# Fitting a minibinder to a Nudix hydrolase, mutation by mutation

A protein surface that mixes oily and charged groups poses a chemical problem. Covering its nonpolar side chains is favorable, but stripping water from the charges beside them is costly unless they find new partners. Our site, on a Nudix hydrolase domain-containing protein from the Patescibacteria group, is such a surface, built largely from loops.

Target sequence: MNQVVVGIISRETRRGIEYLLLSSKRDFGKFTGFYYPPGGHLENGENEENALVREIKEELRIKVKPINKVAETSSDIKGQLTHWWMCQADTSKIKIQTDEIKNLRWFTREEIIKSKNIWPATKNIFQKYIFDKS

The starting binder, a 68-residue helical miniprotein: NLSWEERAKIYREFFREVRKNGVSPSEFGLSEDQWEALEELADSVESEEDFELFMELLEYFLEKAAKR

Co-folded model of the target and the binder:
Amino acid sequence: MNQVVVGIISRETRRGIEYLLLSSKRDFGKFTGFYYPPGGHLENGENEENALVREIKEELRIKVKPINKVAETSSDIKGQLTHWWMCQADTSKIKIQTDEIKNLRWFTREEIIKSKNIWPATKNIFQKYIFDKS
Amino acid sequence: NLSWEERAKIYREFFREVRKNGVSPSEFGLSEDQWEALEELADSVESEEDFELFMELLEYFLEKAAKR
Repeated sequence: MNQVVVGIISRETRRGIEYLLLSSKRDFGKFTGFYYPPGGHLENGENEENALVREIKEELRIKVKPINKVAETSSDIKGQLTHWWMCQADTSKIKIQTDEIKNLRWFTREEIIKSKNIWPATKNIFQKYIFDKS
Repeated sequence: NLSWEERAKIYREFFREVRKNGVSPSEFGLSEDQWEALEELADSVESEEDFELFMELLEYFLEKAAKR
């Protein structure tokens, strides 16, 4: 089964807890620039925590500390399992490392709920597993 | 006339069969990135709005492929 890790990076500010999302330069028509969290595929023999650290370092030039897994989701279409992790990071020196990333943005809970430019899969995970912890 | 739920189910089954049979996205004129985005949206459909977003992207990609 194909395996993917996704890092939910948060910070506390005067606006409350904010989450780091990024967007792609790839042409998806009206969906160009839609936001999603950083992550990537596990390599053969790699554990989830090491994959998170490696992928996010490659994308954003920061070192994350995986804290806890909050969800696993599967795709029967793709034959894929996605592991969602809360992460901490020193985000003072974030630097986009690839030409494929268009923007980085910090979103509050309300912004994630209300924004129309976040991929539906991302909104669903936040609502089900991060905001709705009942 | 089919409901959006019936149509969404048909598209999910279609993408599942394409992947199961190892058919390349290029046979539909699409890139790997475009195909993955469609699969992601198809997996995420939980409402009529979600299905409309999926259909908009599918139509955009197919129209773009037809102009090549």

Helices 1 and 2 of the binder meet the target's I77 and K78. Helix 2 also reaches the target's W119, P120 and A121, while helix 3 lies along the target loop from D27 to F31.

All structures here, and all verdicts on whether binding rises, falls or holds, are computed rather than measured. Each candidate is made from the running best and compared with it.

## E36→F

By the model's reckoning, E36→F makes a stronger binder than the starting design. On binder helix 2, E36 only grazes the target's K78, whereas the new phenylalanine packs against the target's F28. Binder D43 also gains a salt bridge to K78, although binder L57 and Y60 lose contact with F28, and Y60 loses its hydrogen bond to target D27.

Trading an underused charge for a ring that can cover nonpolar surface plausibly explains the gain. E36→F is carried forward.

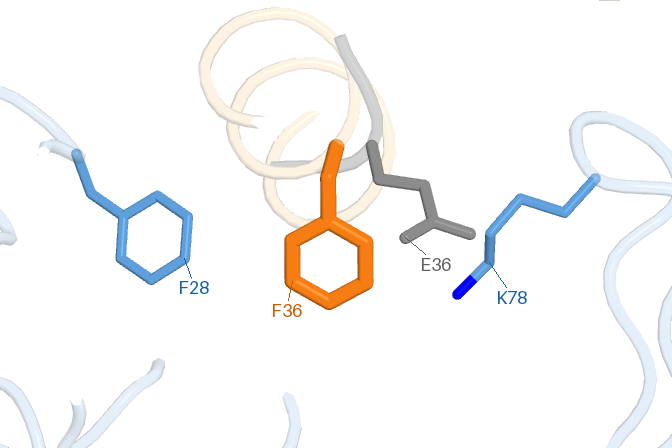
E36→F near target F28 and K78, with the old side chain in gray, the new one in orange and target residues in blue. The close-ups each come from a single predicted structure, whose polar contacts are dashed; some don't hold up in repeat predictions, and the text doesn't count them.

## R16→V, E39→D and D43→E

This candidate is predicted to bind far less strongly, and it has no reliable pose. Beforehand, R16 on binder helix 1 just brushes target D76 and I77. On helix 2, E39 rests against target I77 and K78, while D43 touches I77, hydrogen-bonds to target S75 and forms a salt bridge with K78.

Both acid swaps preserve charge but alter reach, which may matter here. With three simultaneous changes, we cannot apportion blame, and none is kept.

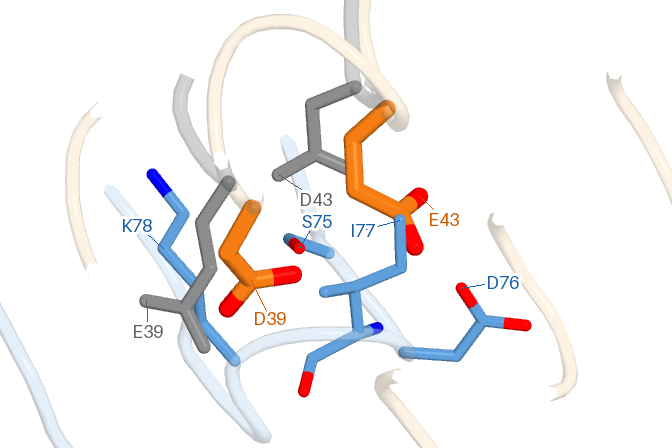
D43→E and E39→D, overlaid on the earlier design's pose, with target S75, D76, I77 and K78.

## E56→Y

The predicted consequence of E56→Y is a large loss of binding. E56, on binder helix 3, lies against the target's K30 and forms a salt bridge with it. Tyrosine is bulkier and neutral, and the model finds no convincing placement for the mutant. The lysine's lost charge partner is a likely cause, and E56 stays.

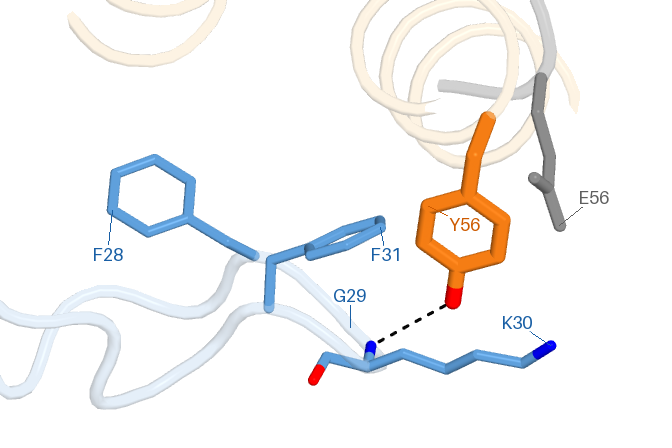
E56→Y beside target F28, G29, K30 and F31.

## A37→P, D43→E and S44→F

In the model, these three helix 2 mutations together are harmful to binding. P37 keeps alanine's contact with target F28 and adds target W119. E43 retains the hydrogen bond to target S75 but lacks the salt bridge to target K78. F44 touches target A121, giving up serine's hydrogen bond to that residue's backbone and its packing on target P120.

Elsewhere, binder E40, D50 and L53 gain contacts, while binder F36 leaves target F28. The missing polar bonds may outweigh the extra packing, and proline tends to strain a helix, but these effects cannot be separated. The running best is unchanged.

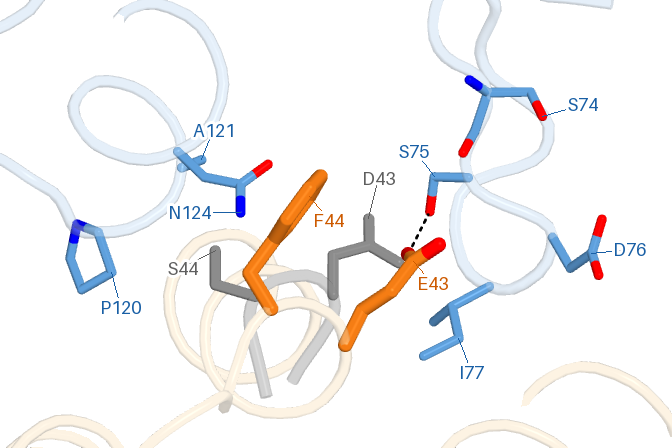
D43→E and S44→F with the target's S74 to I77 stretch, P120, A121 and N124.

## D43→E

With D43→E alone, the binder is expected to hold the target much less firmly, and no dependable pose emerges. Glutamate adds just one methylene, yet that may displace a carboxylate that serves both target S75 and K78.

This mutation could have contributed to both earlier losses that included it. Its milder showing alongside P37 and F44 is not explained by the contacts. D43 is retained.

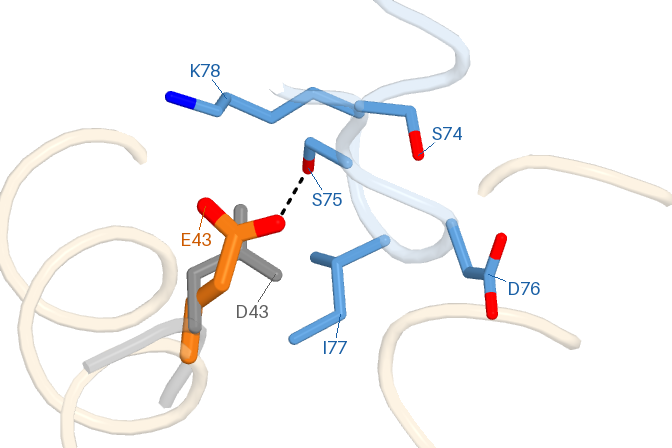
D43→E against target S74, S75, D76, I77 and K78.

## F61→L

With F61→L, the binder is expected to bind far less tightly. F61, on binder helix 3, packs against target F28 and G29, but the leucine version cannot be placed with confidence. Leucine is hydrophobic too, so the loss suggests that the ring's size or flat face matters. F61 stays.

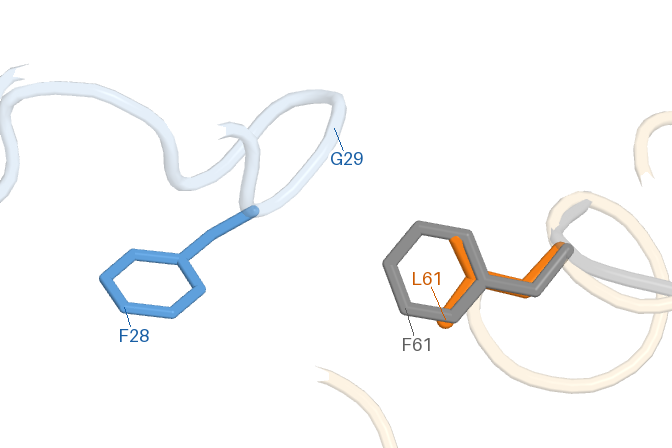
F61→L, overlaid on the earlier design's pose, near target F28 and G29.

## R12→W, D33→F and L57→I

The model rates this candidate a much weaker binder than the running best and gives it no trustworthy pose. In the running best, binder R12 touches target I77, and binder L57 touches target F31. D33, on binder helix 2, contacts target R26 and F28 and forms a salt bridge with R26.

The mutations remove that bridge, add two large rings and put a beta-branched residue into helix 3. Any of these could hurt, and all three are dropped.

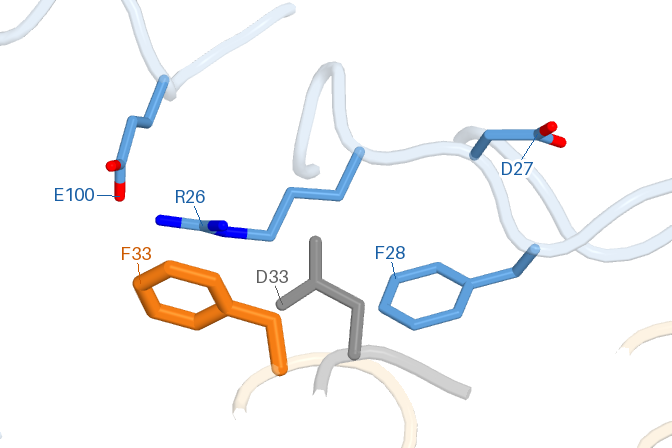
D33→F with target R26, D27, F28 and E100.

## E39→F

The E39→F variant is predicted to bind less strongly. Binder E39 lies against target I77 and K78, and although a ring might seem a good neighbor for isoleucine, the mutant's pose is uncertain. A flexible acid may simply be better company for the lysine, even without a salt bridge. E39 remains.

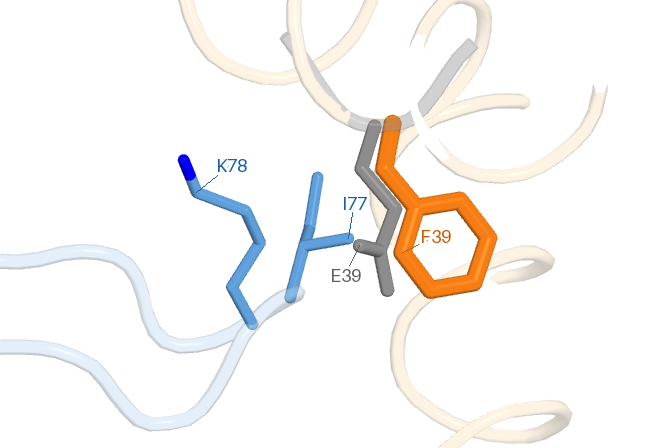
E39→F next to target I77 and K78.

## D33→V, E40→W and Y60→L

The computed result for this trio is a steep drop in binding, with no credible pose. In the running best, binder D33 and E40 form salt bridges with target R26 and K78, respectively, and E40 also touches target W119. Binder Y60 only skims target G29.

Replacing both acids with nonpolar residues would deprive positive target groups of partners, a reasonable but unisolated explanation. Nothing is carried forward.

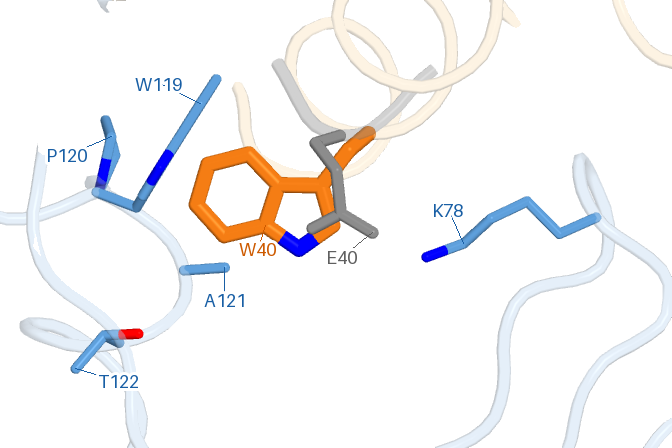
E40→W, overlaid on the earlier design's pose, with target K78, W119, P120, A121 and T122.

## E46→L

For predicted binding, E46→L is of little consequence. E46 sits in the binder loop between helices 2 and 3, hardly reaching target N124. Leucine does pack against N124, but binder E39 loses its contact with target K78, and binder D43 loses its salt bridge there. These changes may roughly cancel, and the running best keeps E46.

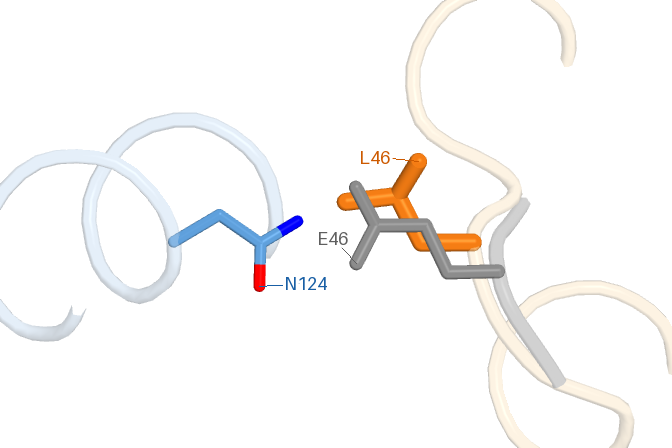
E46→L beside target N124.

## E40→K

With E40→K, the modelled binder grips the target much less firmly and has no well-defined pose. Binder E40 pairs with target K78 and rests against target W119. Reversing its charge would replace attraction to K78 with repulsion, which fits the size of the loss. The mutation is discarded.

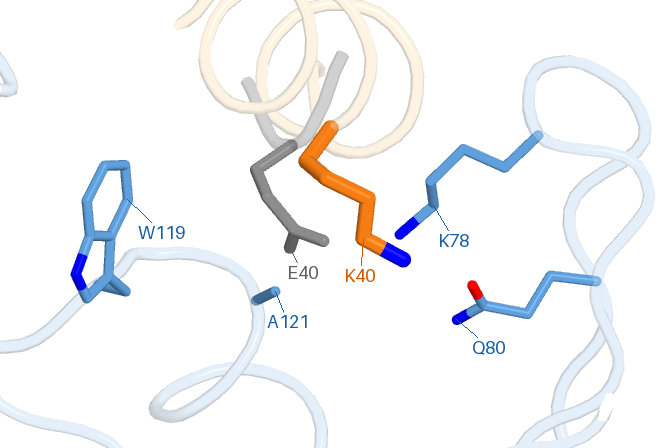
E40→K, overlaid on the earlier design's pose, among target K78, Q80, W119 and A121.

## S44→A

With S44→A, the binder is expected to bind about as tightly. Near the end of binder helix 2, S44 packs on target P120 and hydrogen-bonds to the backbone of target A121. Alanine gives up that bond but packs on both residues. The hydroxyl therefore looks dispensable, though with no gain on offer, S44 stays.

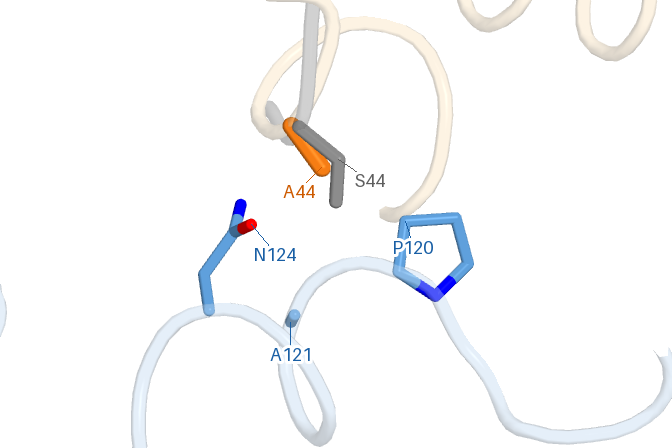
S44→A facing target P120, A121 and N124.

## R12→F

By the model's estimate, the R12→F variant is about as good a binder as the running best. Both side chains, on binder helix 1, pack against target I77. Around that isoleucine, binder A42 gains contact while binder F15 and D43 lose it. The ring seems to redistribute the packing without improving it, and it is not adopted.

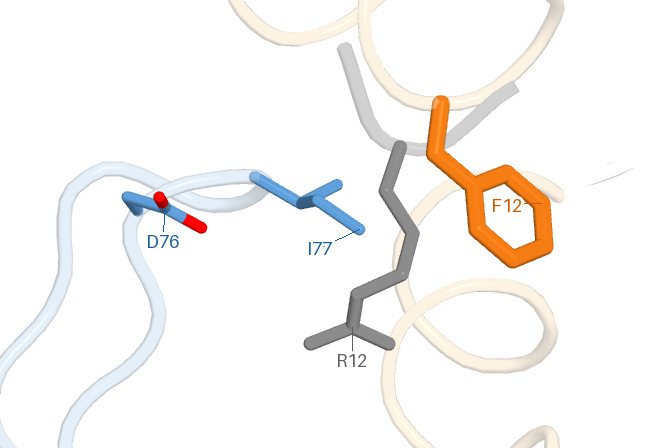
R12→F near target D76 and I77.

## E40→Q

The E40→Q variant is expected to bind less strongly, and its placement is unresolved. Glutamine nearly matches glutamate in shape but cannot form a salt bridge with target K78.

Neutralizing binder position 40 thus costs predicted binding, and reversing its charge costs more. Together these results point to the negative charge as what matters, and E40 is kept.

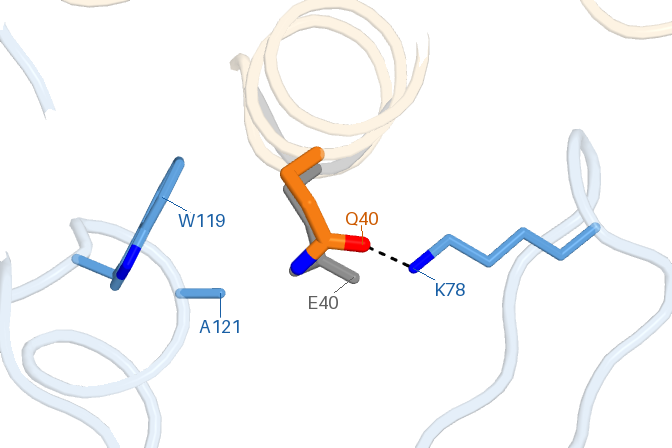
E40→Q with target K78, W119 and A121.

## L53→M

The predicted effect of L53→M is a large gain in binding. On binder helix 3, leucine touches only target F31. Methionine keeps that contact and extends to target F34, W119 and P120. Its long, unbranched side chain appears able to fit among rings that leucine does not reach.

Other contacts shift too. Binder L57 returns to target F28, binder Y60 regains its hydrogen bond to target D27, and binder F36 moves from F28 to target K78. L53→M joins E36→F in the running best.

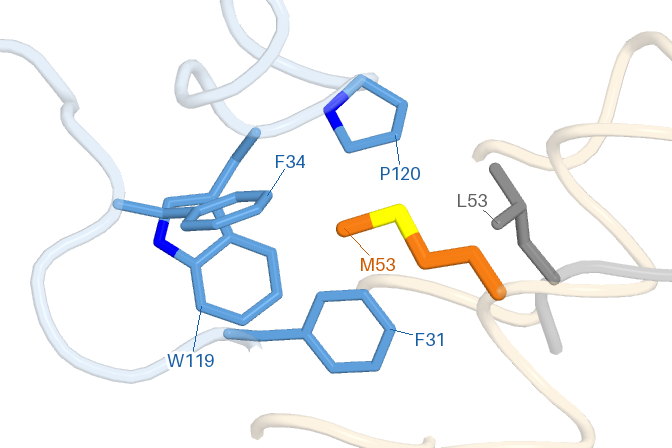
L53→M among target F31, F34, W119 and P120.

## E13→S, S44→H and D50→T

Together, these mutations are predicted to benefit binding. Binder position 13, on helix 1, makes no lasting target contact before or after. H44 preserves serine's packing on target P120 and A121 and hydrogen-bonds to target N124, which S44 had engaged through a backbone hydrogen bond. On helix 3, T50 packs against P120, which D50 scarcely touched, while binder M53 loses contact with target W119.

Neutral threonine may suit the nonpolar proline ring better than aspartate does, but no single mutation can be credited. All three are carried forward.

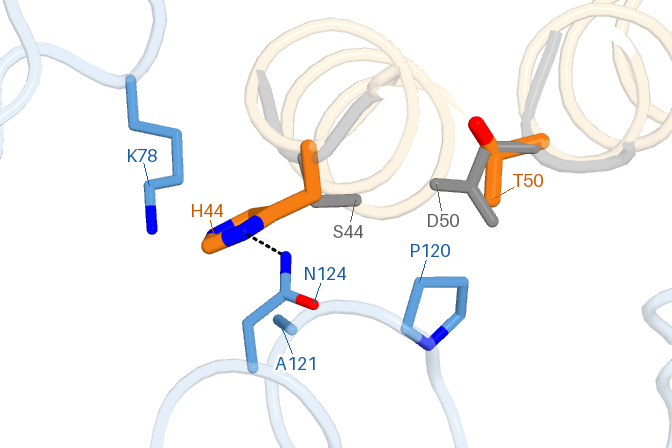
S44→H and D50→T with target K78, P120, A121 and N124.

## L41→F

With L41→F, the binder is predicted to hold the target far less firmly. At this helix 2 position, both leucine and phenylalanine pack against target W119 and P120. Elsewhere, binder R19 loses contact with target G79, and binder E46 loses a hydrogen bond to target N124.

The larger ring may nudge the binder out of position, though these modest contact changes do not fully explain so large a loss. L41 stays.

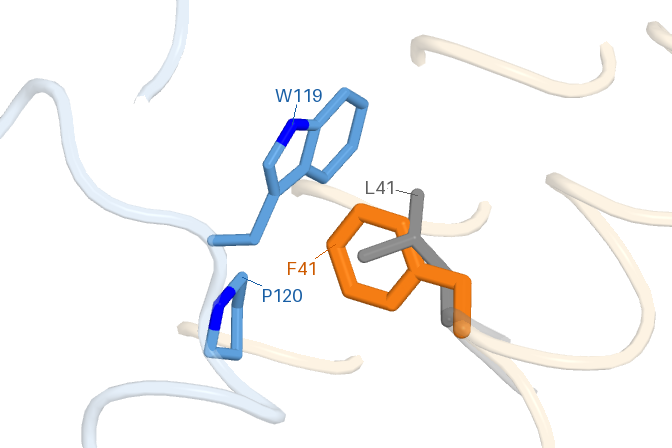
L41→F against target W119 and P120.

## What this target wants from a binder

The best design overall carries E13→S, E36→F, S44→H, D50→T and L53→M. It has a confidently modelled interface and is predicted to bind far better than the starting design.

Final sequence: NLSWEERAKIYRSFFREVRKNGVSPSEFGLSEDQWFALEELADHVESEETFEMFMELLEYFLEKAAKR

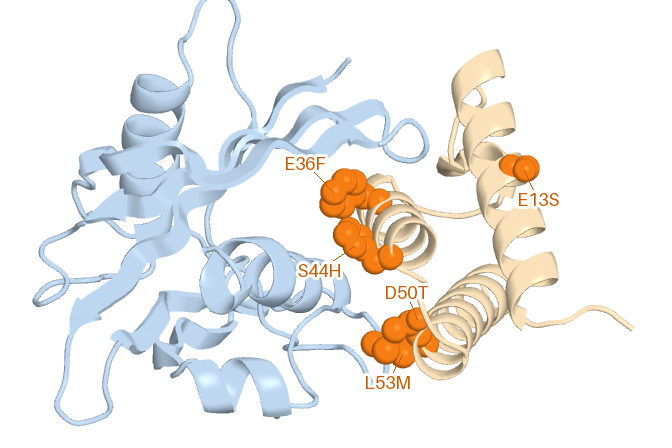
The final complex, with the target in pale blue, the binder in pale orange and side chains that differ from the start as orange spheres.

The predictions favor well-placed acids opposite the target's positive charges. The clearest cases are binder E40 and D43 at target K78, and binder E56 at target K30. Binder E39 is also preferred over phenylalanine. Binder D33 pairs with target R26, although it was only ever changed in combination.

On the nonpolar patches, the predictions favor particular shapes: flexible methionine at binder position 53 by target F31 and P120, leucine at 41 against target W119 and P120, and phenylalanine at 61 against target F28. Phenylalanine is also favored at binder position 36, where it ends up against target K78. Binder H44 and T50 cover target P120, with support only as part of a group, while binder positions 12, 44 and 46 each tolerate a nonpolar substitute.

The changes to avoid, by these predictions, are removing or reversing the charges that form salt bridges and assuming that similar residues are interchangeable. D43→E, F61→L and L41→F all look conservative, yet each brings a large computed loss.